The patch of target that this binder covers is small and mixed: one exposed tryptophan with a proline beside it, several charged side chains, and a stretch of loop whose backbone is open to hydrogen bonding. The target is a Toprim domain-containing protein from the archaeal group Candidatus Thermoplasmatota; the Toprim fold is best known from topoisomerases and primases. The binder is a nanobody, a single antibody domain that reaches its target mainly through three loops, CDR1, CDR2 and CDR3.

Target sequence: MERQELLEALGKGLREVDAVVVEGARDEEALRSLFPWVNVVRLNTGRDMVSLAEELSSLYARILVLTDFDRKGRILGRRLSHLLRSMGVAVDDALRREFASLGLVHVEELPAVIERITTQ
Starting binder sequence: QVQLAESGGGLVQPGGSLRLSCSASGGIFDIFYMGWYRQAPGKQRELVASIFFGRRDITNYADSVKGRFTISRDNVEKRVYLEMNNLKPEDTAVYYCNAYVGFKQYWGQGTQVTVSS

Residues are numbered sequentially along each chain as shown, not by an antibody scheme. Every structure and every change in binding described here is a model's prediction; none has been measured in a laboratory.

On the target, helix residues E8, G11, K12 and R15 lie near loop residues D18, P36, W37 and N39, with L59, Y60 and A61 close by. In the starting pose, binder CDR1 supplies D30, which forms a salt bridge with target R15, F32, which packs against R15 and W37, and Y33, which packs against W37. From CDR2, F52 also lies on R15 and W37, R56 hydrogen-bonds to the backbone of L59, and I58 packs against D18. N60, just beyond CDR2, hydrogen-bonds to N39. From CDR3, Y100 covers P36 and W37, while F103 rests on E8 and G11.

The first round makes two mutations, Y33G in CDR1 and R55S in CDR2, and predicted affinity decreases sharply. Y33 had packed on target W37, whereas R55 had only slight contact with E16, D18, A61 and R62. The model finds no reliable pose for the variant, so its new contacts cannot be read. Glycine has no side chain to lay against a tryptophan, which may matter here, but the pair is not separated. The starting design remains the working design.

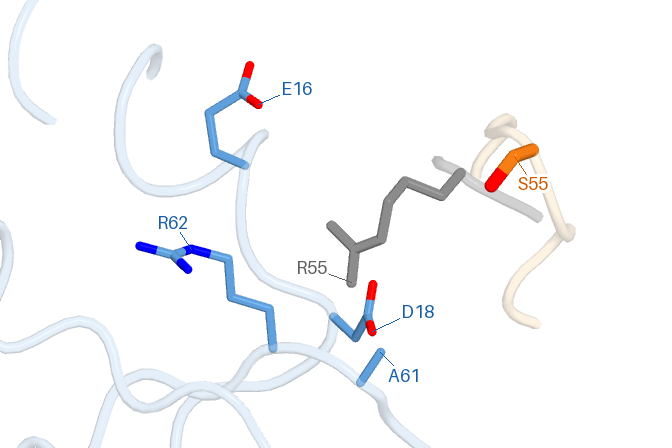
R55S, with the old side chain in gray, the new one in orange and target residues E16, D18, A61 and R62 in blue. Each close-up shows one of several predicted models, with close polar atoms joined by dashes; only those that persist from model to model count as bonds in the text.

The next round combines F29D in CDR1 with F52N in CDR2. Predicted affinity increases, and both mutations are carried forward. Residue 29 has no steady contact with the target before or after. At 52, the phenylalanine's packing on R15 and W37 gives way to a hydrogen bond from the asparagine side chain to the backbone of W37. A small polar side chain plausibly suits that exposed backbone, though the gain belongs to the pair.

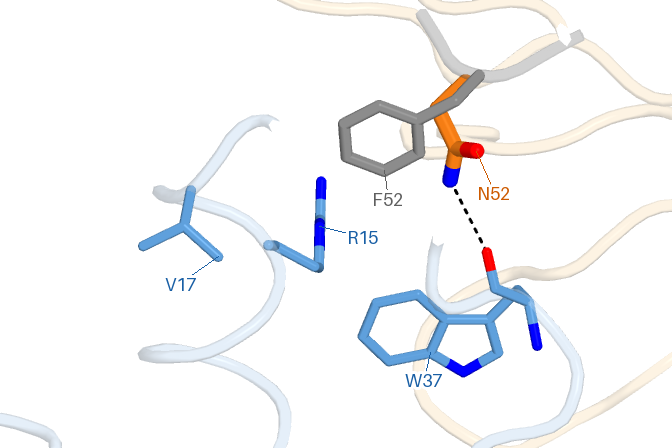
F52N beside target residues R15, V17 and W37.

F32Q and R56I are then tried together, and predicted affinity falls a long way. Q32 still packs on target W37 but no longer on R15. R56 had paired with D18 and hydrogen-bonded to the backbone of L59; I56 only packs on Y60. I58 also loses D18 and Y60, while new contacts from I31, Y33 and N52 do not compensate. Isoleucine has neither the charge nor the hydrogen-bonding side chain of arginine, a likely part of the cost, but the round cannot divide the blame. Both mutations are dropped.

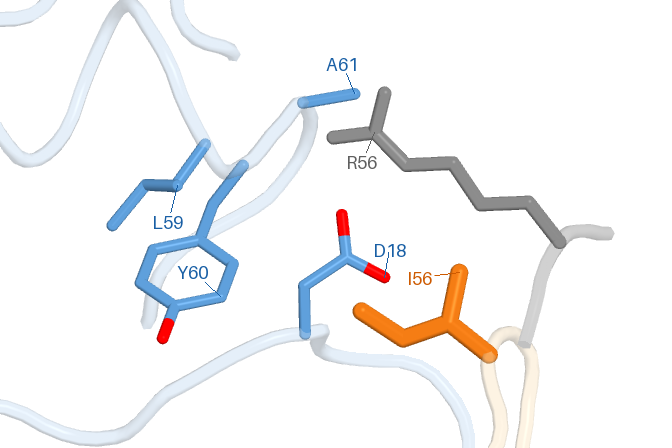
R56I near target residues D18, L59, Y60 and A61.

I58W, in CDR2, comes next, and with it predicted affinity decreases. I58 had packed on target D18 and Y60. W58 turns to N39 instead, packing on it and hydrogen-bonding to it, and F103 gains contact with K12. The larger ring system probably does not fit where isoleucine sat, and the new contacts do not make up the difference. Isoleucine stays.

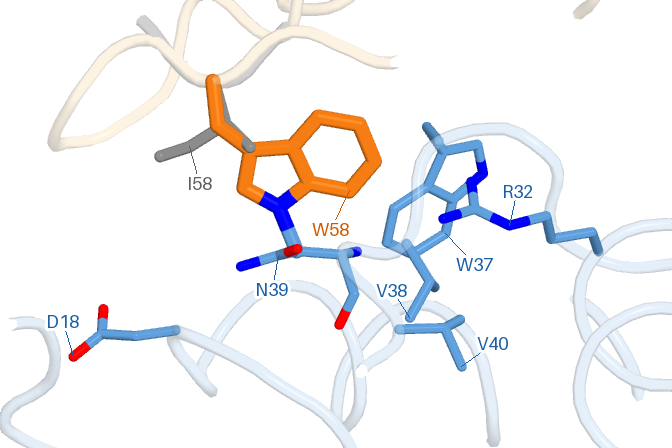
I58W, with the old binder laid onto the new pose, near target residues D18, R32, W37, V38, N39 and V40.

In the following round, I28T in CDR1 is the only mutation. Predicted affinity increases, so T28 joins the working design. Neither side chain makes steady contact with the target, and no other contact changes. The interface therefore doesn't explain the gain.

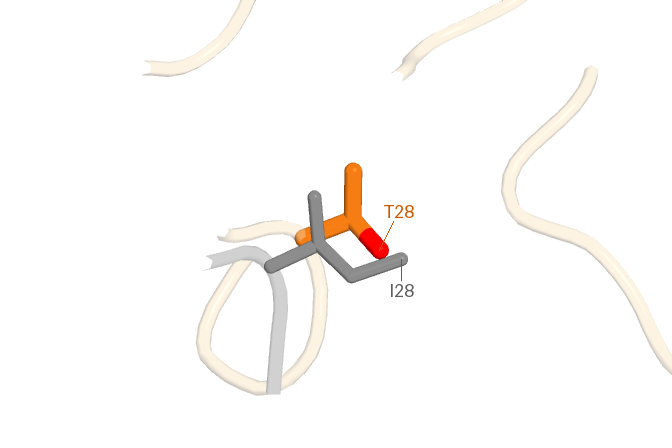
I28T, where no target residue is close enough to be drawn.

R55F returns to CDR2, and predicted affinity decreases. In the working design, R55 now forms a salt bridge with target E16, although it also sits near the like-charged R62. F55 has only slight contact with E16. Losing the positive charge, and the attraction to E16 with it, is the likely cost. R55 is kept.

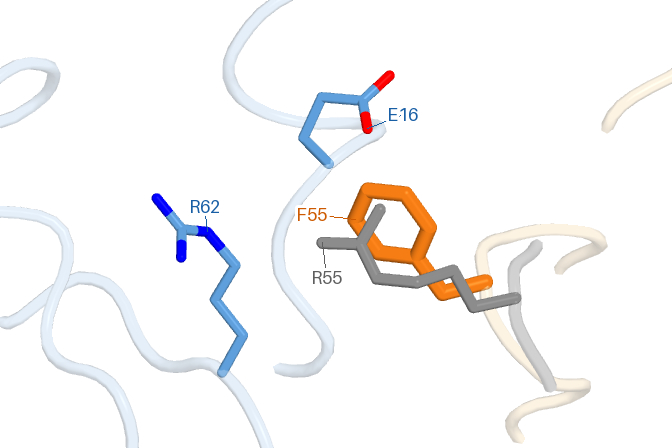
R55F beside target residues E16 and R62.

The next mutation, F32R, puts a positive charge in the middle of CDR1, and predicted affinity drops steeply. F32 had packed on both R15 and W37 of the target; with arginine there, the model settles on no dependable pose. Repulsion between R32 and the like-charged R15 is a reasonable suspect. The working design keeps F32.

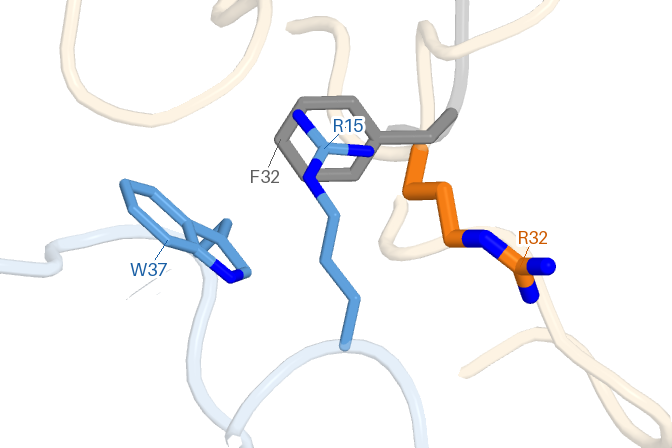
F32R near target residues R15 and W37.

F32Y and F103S are now combined, one in CDR1 and one in CDR3, and the pair lowers predicted affinity. Y32 keeps the packing on target R15 and W37 and adds a hydrogen bond to W37. F103 had packed on L7, E8 and F35; S103 instead hydrogen-bonds to Q4. R55 also loses its salt bridge with E16. The small serine cannot replace the phenylalanine's packing, which may account for the drop, but F32Y is not cleared, because it was not tried alone. Neither mutation is kept.

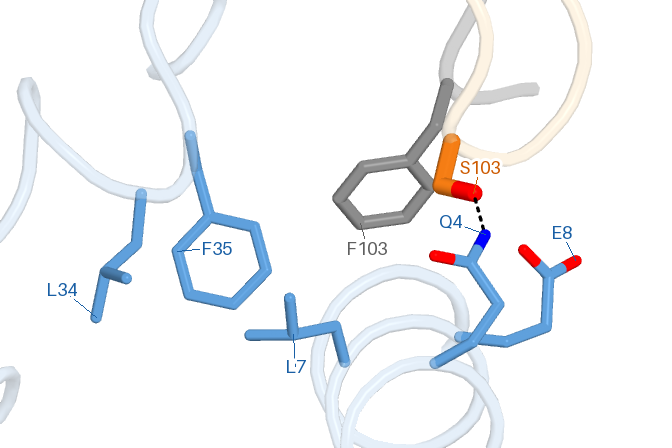
F103S near target residues Q4, L7, E8, L34 and F35.

N52Q lengthens a CDR2 side chain by one carbon while keeping its amide, and predicted affinity decreases greatly. N52 had hydrogen-bonded to the backbone of target W37; Q52 bonds to the backbone of R15 instead. The extra length apparently carries the amide away from its former partner. N52 remains.

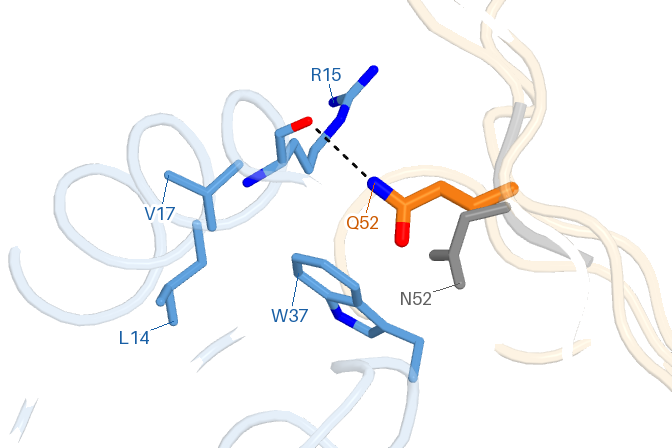
N52Q near target residues L14, R15, V17 and W37.

I31L, in CDR1, exchanges one greasy side chain for another of the same size. Predicted affinity increases, and L31 enters the working design. Residue 31 has no steady target contact in either form, but its surroundings change: D30 again forms a salt bridge with target R15, and F103 gives up L7 and F35 for K12 and R15. R55 loses its salt bridge with E16. Whether these shifts cause the gain is unclear.

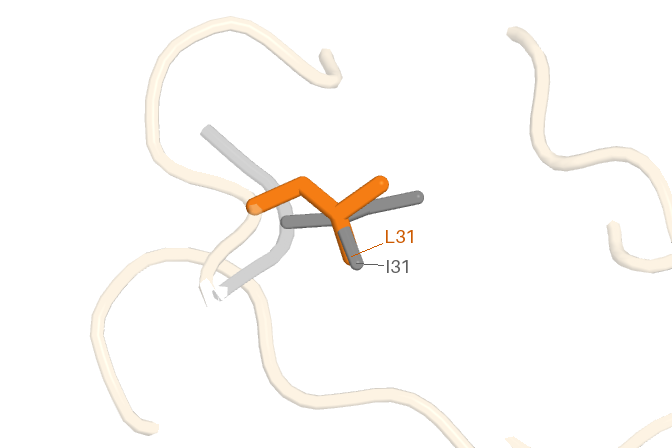
I31L, where no target residue is close enough to be drawn.

The next pair is D30L in CDR1 and Y100D in CDR3, and predicted affinity falls far below that of the working design. The whole pose shifts. D30 had been paired with target R15; L30 packs on E8 and K12. Y100 had packed on W37; D100 has no steady contact. N52 and I58 also lose their listed contacts. Removing one charge and one aromatic ring plausibly hurts, but the two effects cannot be told apart. Both original residues stay.

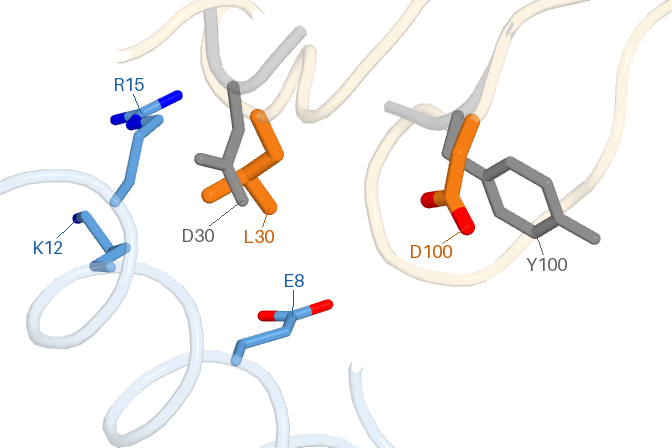
D30L and Y100D, with the old binder laid onto the new pose, near target residues E8, K12 and R15.

F32L and R56N follow together, and again the predicted loss of affinity is large. L32 still packs on target R15 and W37, though without an aromatic ring. N56 only grazes N39 and Y60, where R56 had hydrogen-bonded to the backbone of L59. N52 and I58 lose their contacts too, despite a new salt bridge between R55 and D18. The shorter, uncharged asparagine may not reach as arginine does, but the pair leaves each share unknown. Neither is carried forward.

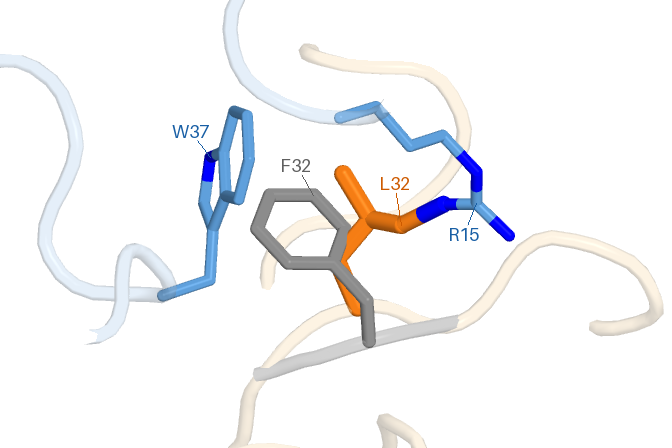
F32L, with the old binder laid onto the new pose, near target residues R15 and W37.

Y33Q tests CDR1 position 33 by itself, and predicted affinity decreases strongly. Q33 still packs on target W37 and even gains a hydrogen bond to its backbone, but N52 loses its own bond to that backbone. The new bond does not offset the loss of tyrosine's aromatic ring, which probably matters against a tryptophan. Y33 stays.

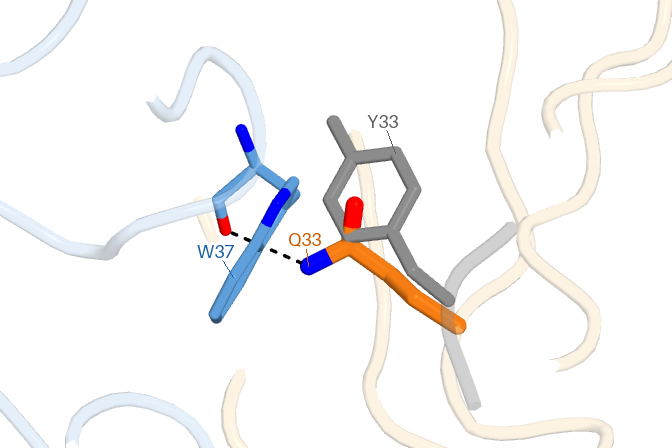
Y33Q beside target residue W37.

I58L changes only the branching of the CDR2 side chain, and predicted affinity decreases. I58 had packed on both D18 and Y60 of the target; L58 keeps D18 and loses Y60. Leucine is just as greasy and just as large, so the difference in shape is the likely cause. Isoleucine is retained.

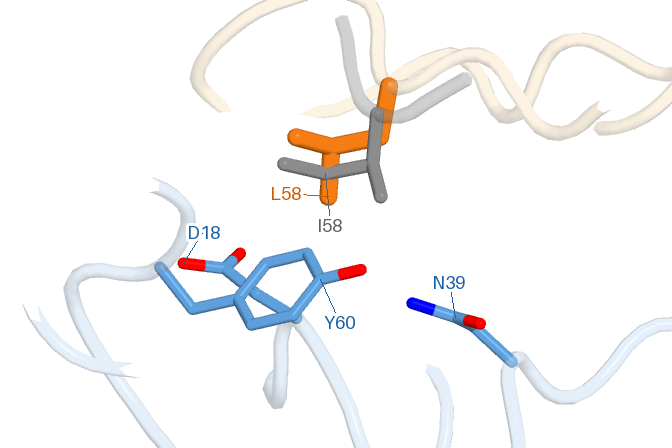
I58L near target residues D18, N39 and Y60.

I58V is then paired with Y100F, and predicted affinity decreases. V58 keeps the packing on target D18 and Y60, while F100 holds W37 and adds P36. No listed contact is lost, so the contacts do not explain the result, nor do they show which mutation is responsible. The working design is unchanged.

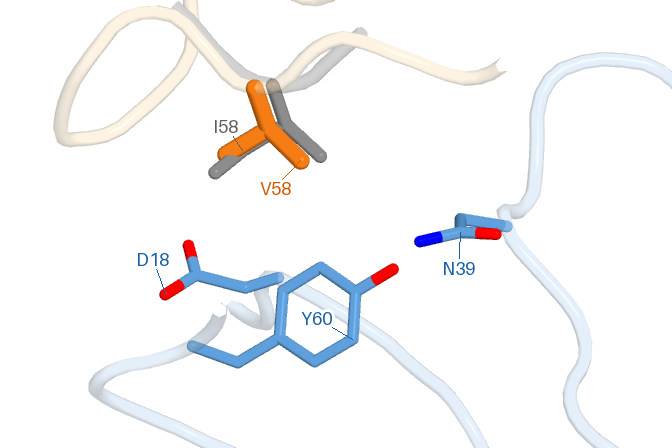
I58V near target residues D18, N39 and Y60.

Y100R places a positive charge in CDR3, and predicted affinity decreases severely. R100 packs on target P36 as well as W37, and R55 regains its salt bridge with E16. F103, however, loses G11, K12 and R15. Exchanging an aromatic ring for a charged chain probably suits this greasy spot poorly. Y100 stays.

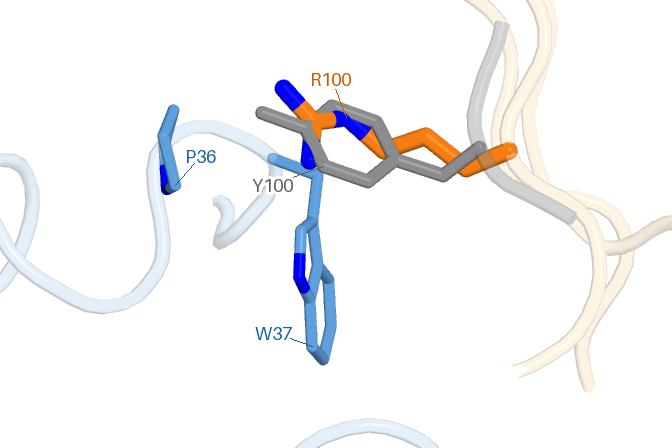
Y100R near target residues P36 and W37.

The best design overall is therefore the one carrying I28T, F29D, I31L and F52N, and its predicted affinity is far higher than that of the starting design.

Final binder sequence: QVQLAESGGGLVQPGGSLRLSCSASGGTDDLFYMGWYRQAPGKQRELVASINFGRRDITNYADSVKGRFTISRDNVEKRVYLEMNNLKPEDTAVYYCNAYVGFKQYWGQGTQVTVSS

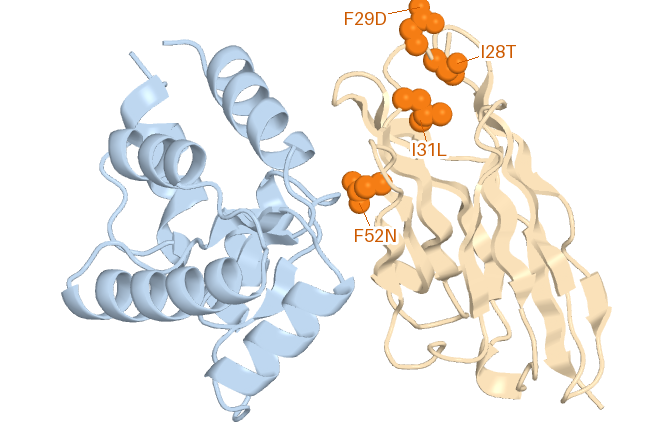
The whole final complex, with the target in pale blue, the binder in pale orange, and the side chains that differ from the start as orange spheres.

What the predictions favor is a binder built around target W37. Y33 and Y100 should stay aromatic: glutamine at 33 and arginine at 100 each cost a great deal when tried alone. Phenylalanine is the safest choice at 32, where arginine alone is very costly; glutamine, leucine and tyrosine were tested only in losing pairs, so their own effects remain uncertain. Position 52 wants a short amide that reaches the backbone of W37, since glutamine, one carbon longer, does much worse.

Around that center, I58 fits better than tryptophan or leucine, with valine unresolved. An arginine at 55 is preferred to phenylalanine, even though its salt bridge with E16 comes and goes between poses. R56, D30 and F103 also look worth keeping, for the L59 backbone, R15 and the helix around G11 respectively, but the evidence for each comes only from paired mutations. Things to avoid are a positive charge facing R15 from position 32, extra bulk at 58, and trading an aromatic ring on W37 for a new hydrogen bond. Finally, positions 28 and 31 show that residues without steady target contact can still shift predicted affinity, for reasons the contacts do not settle.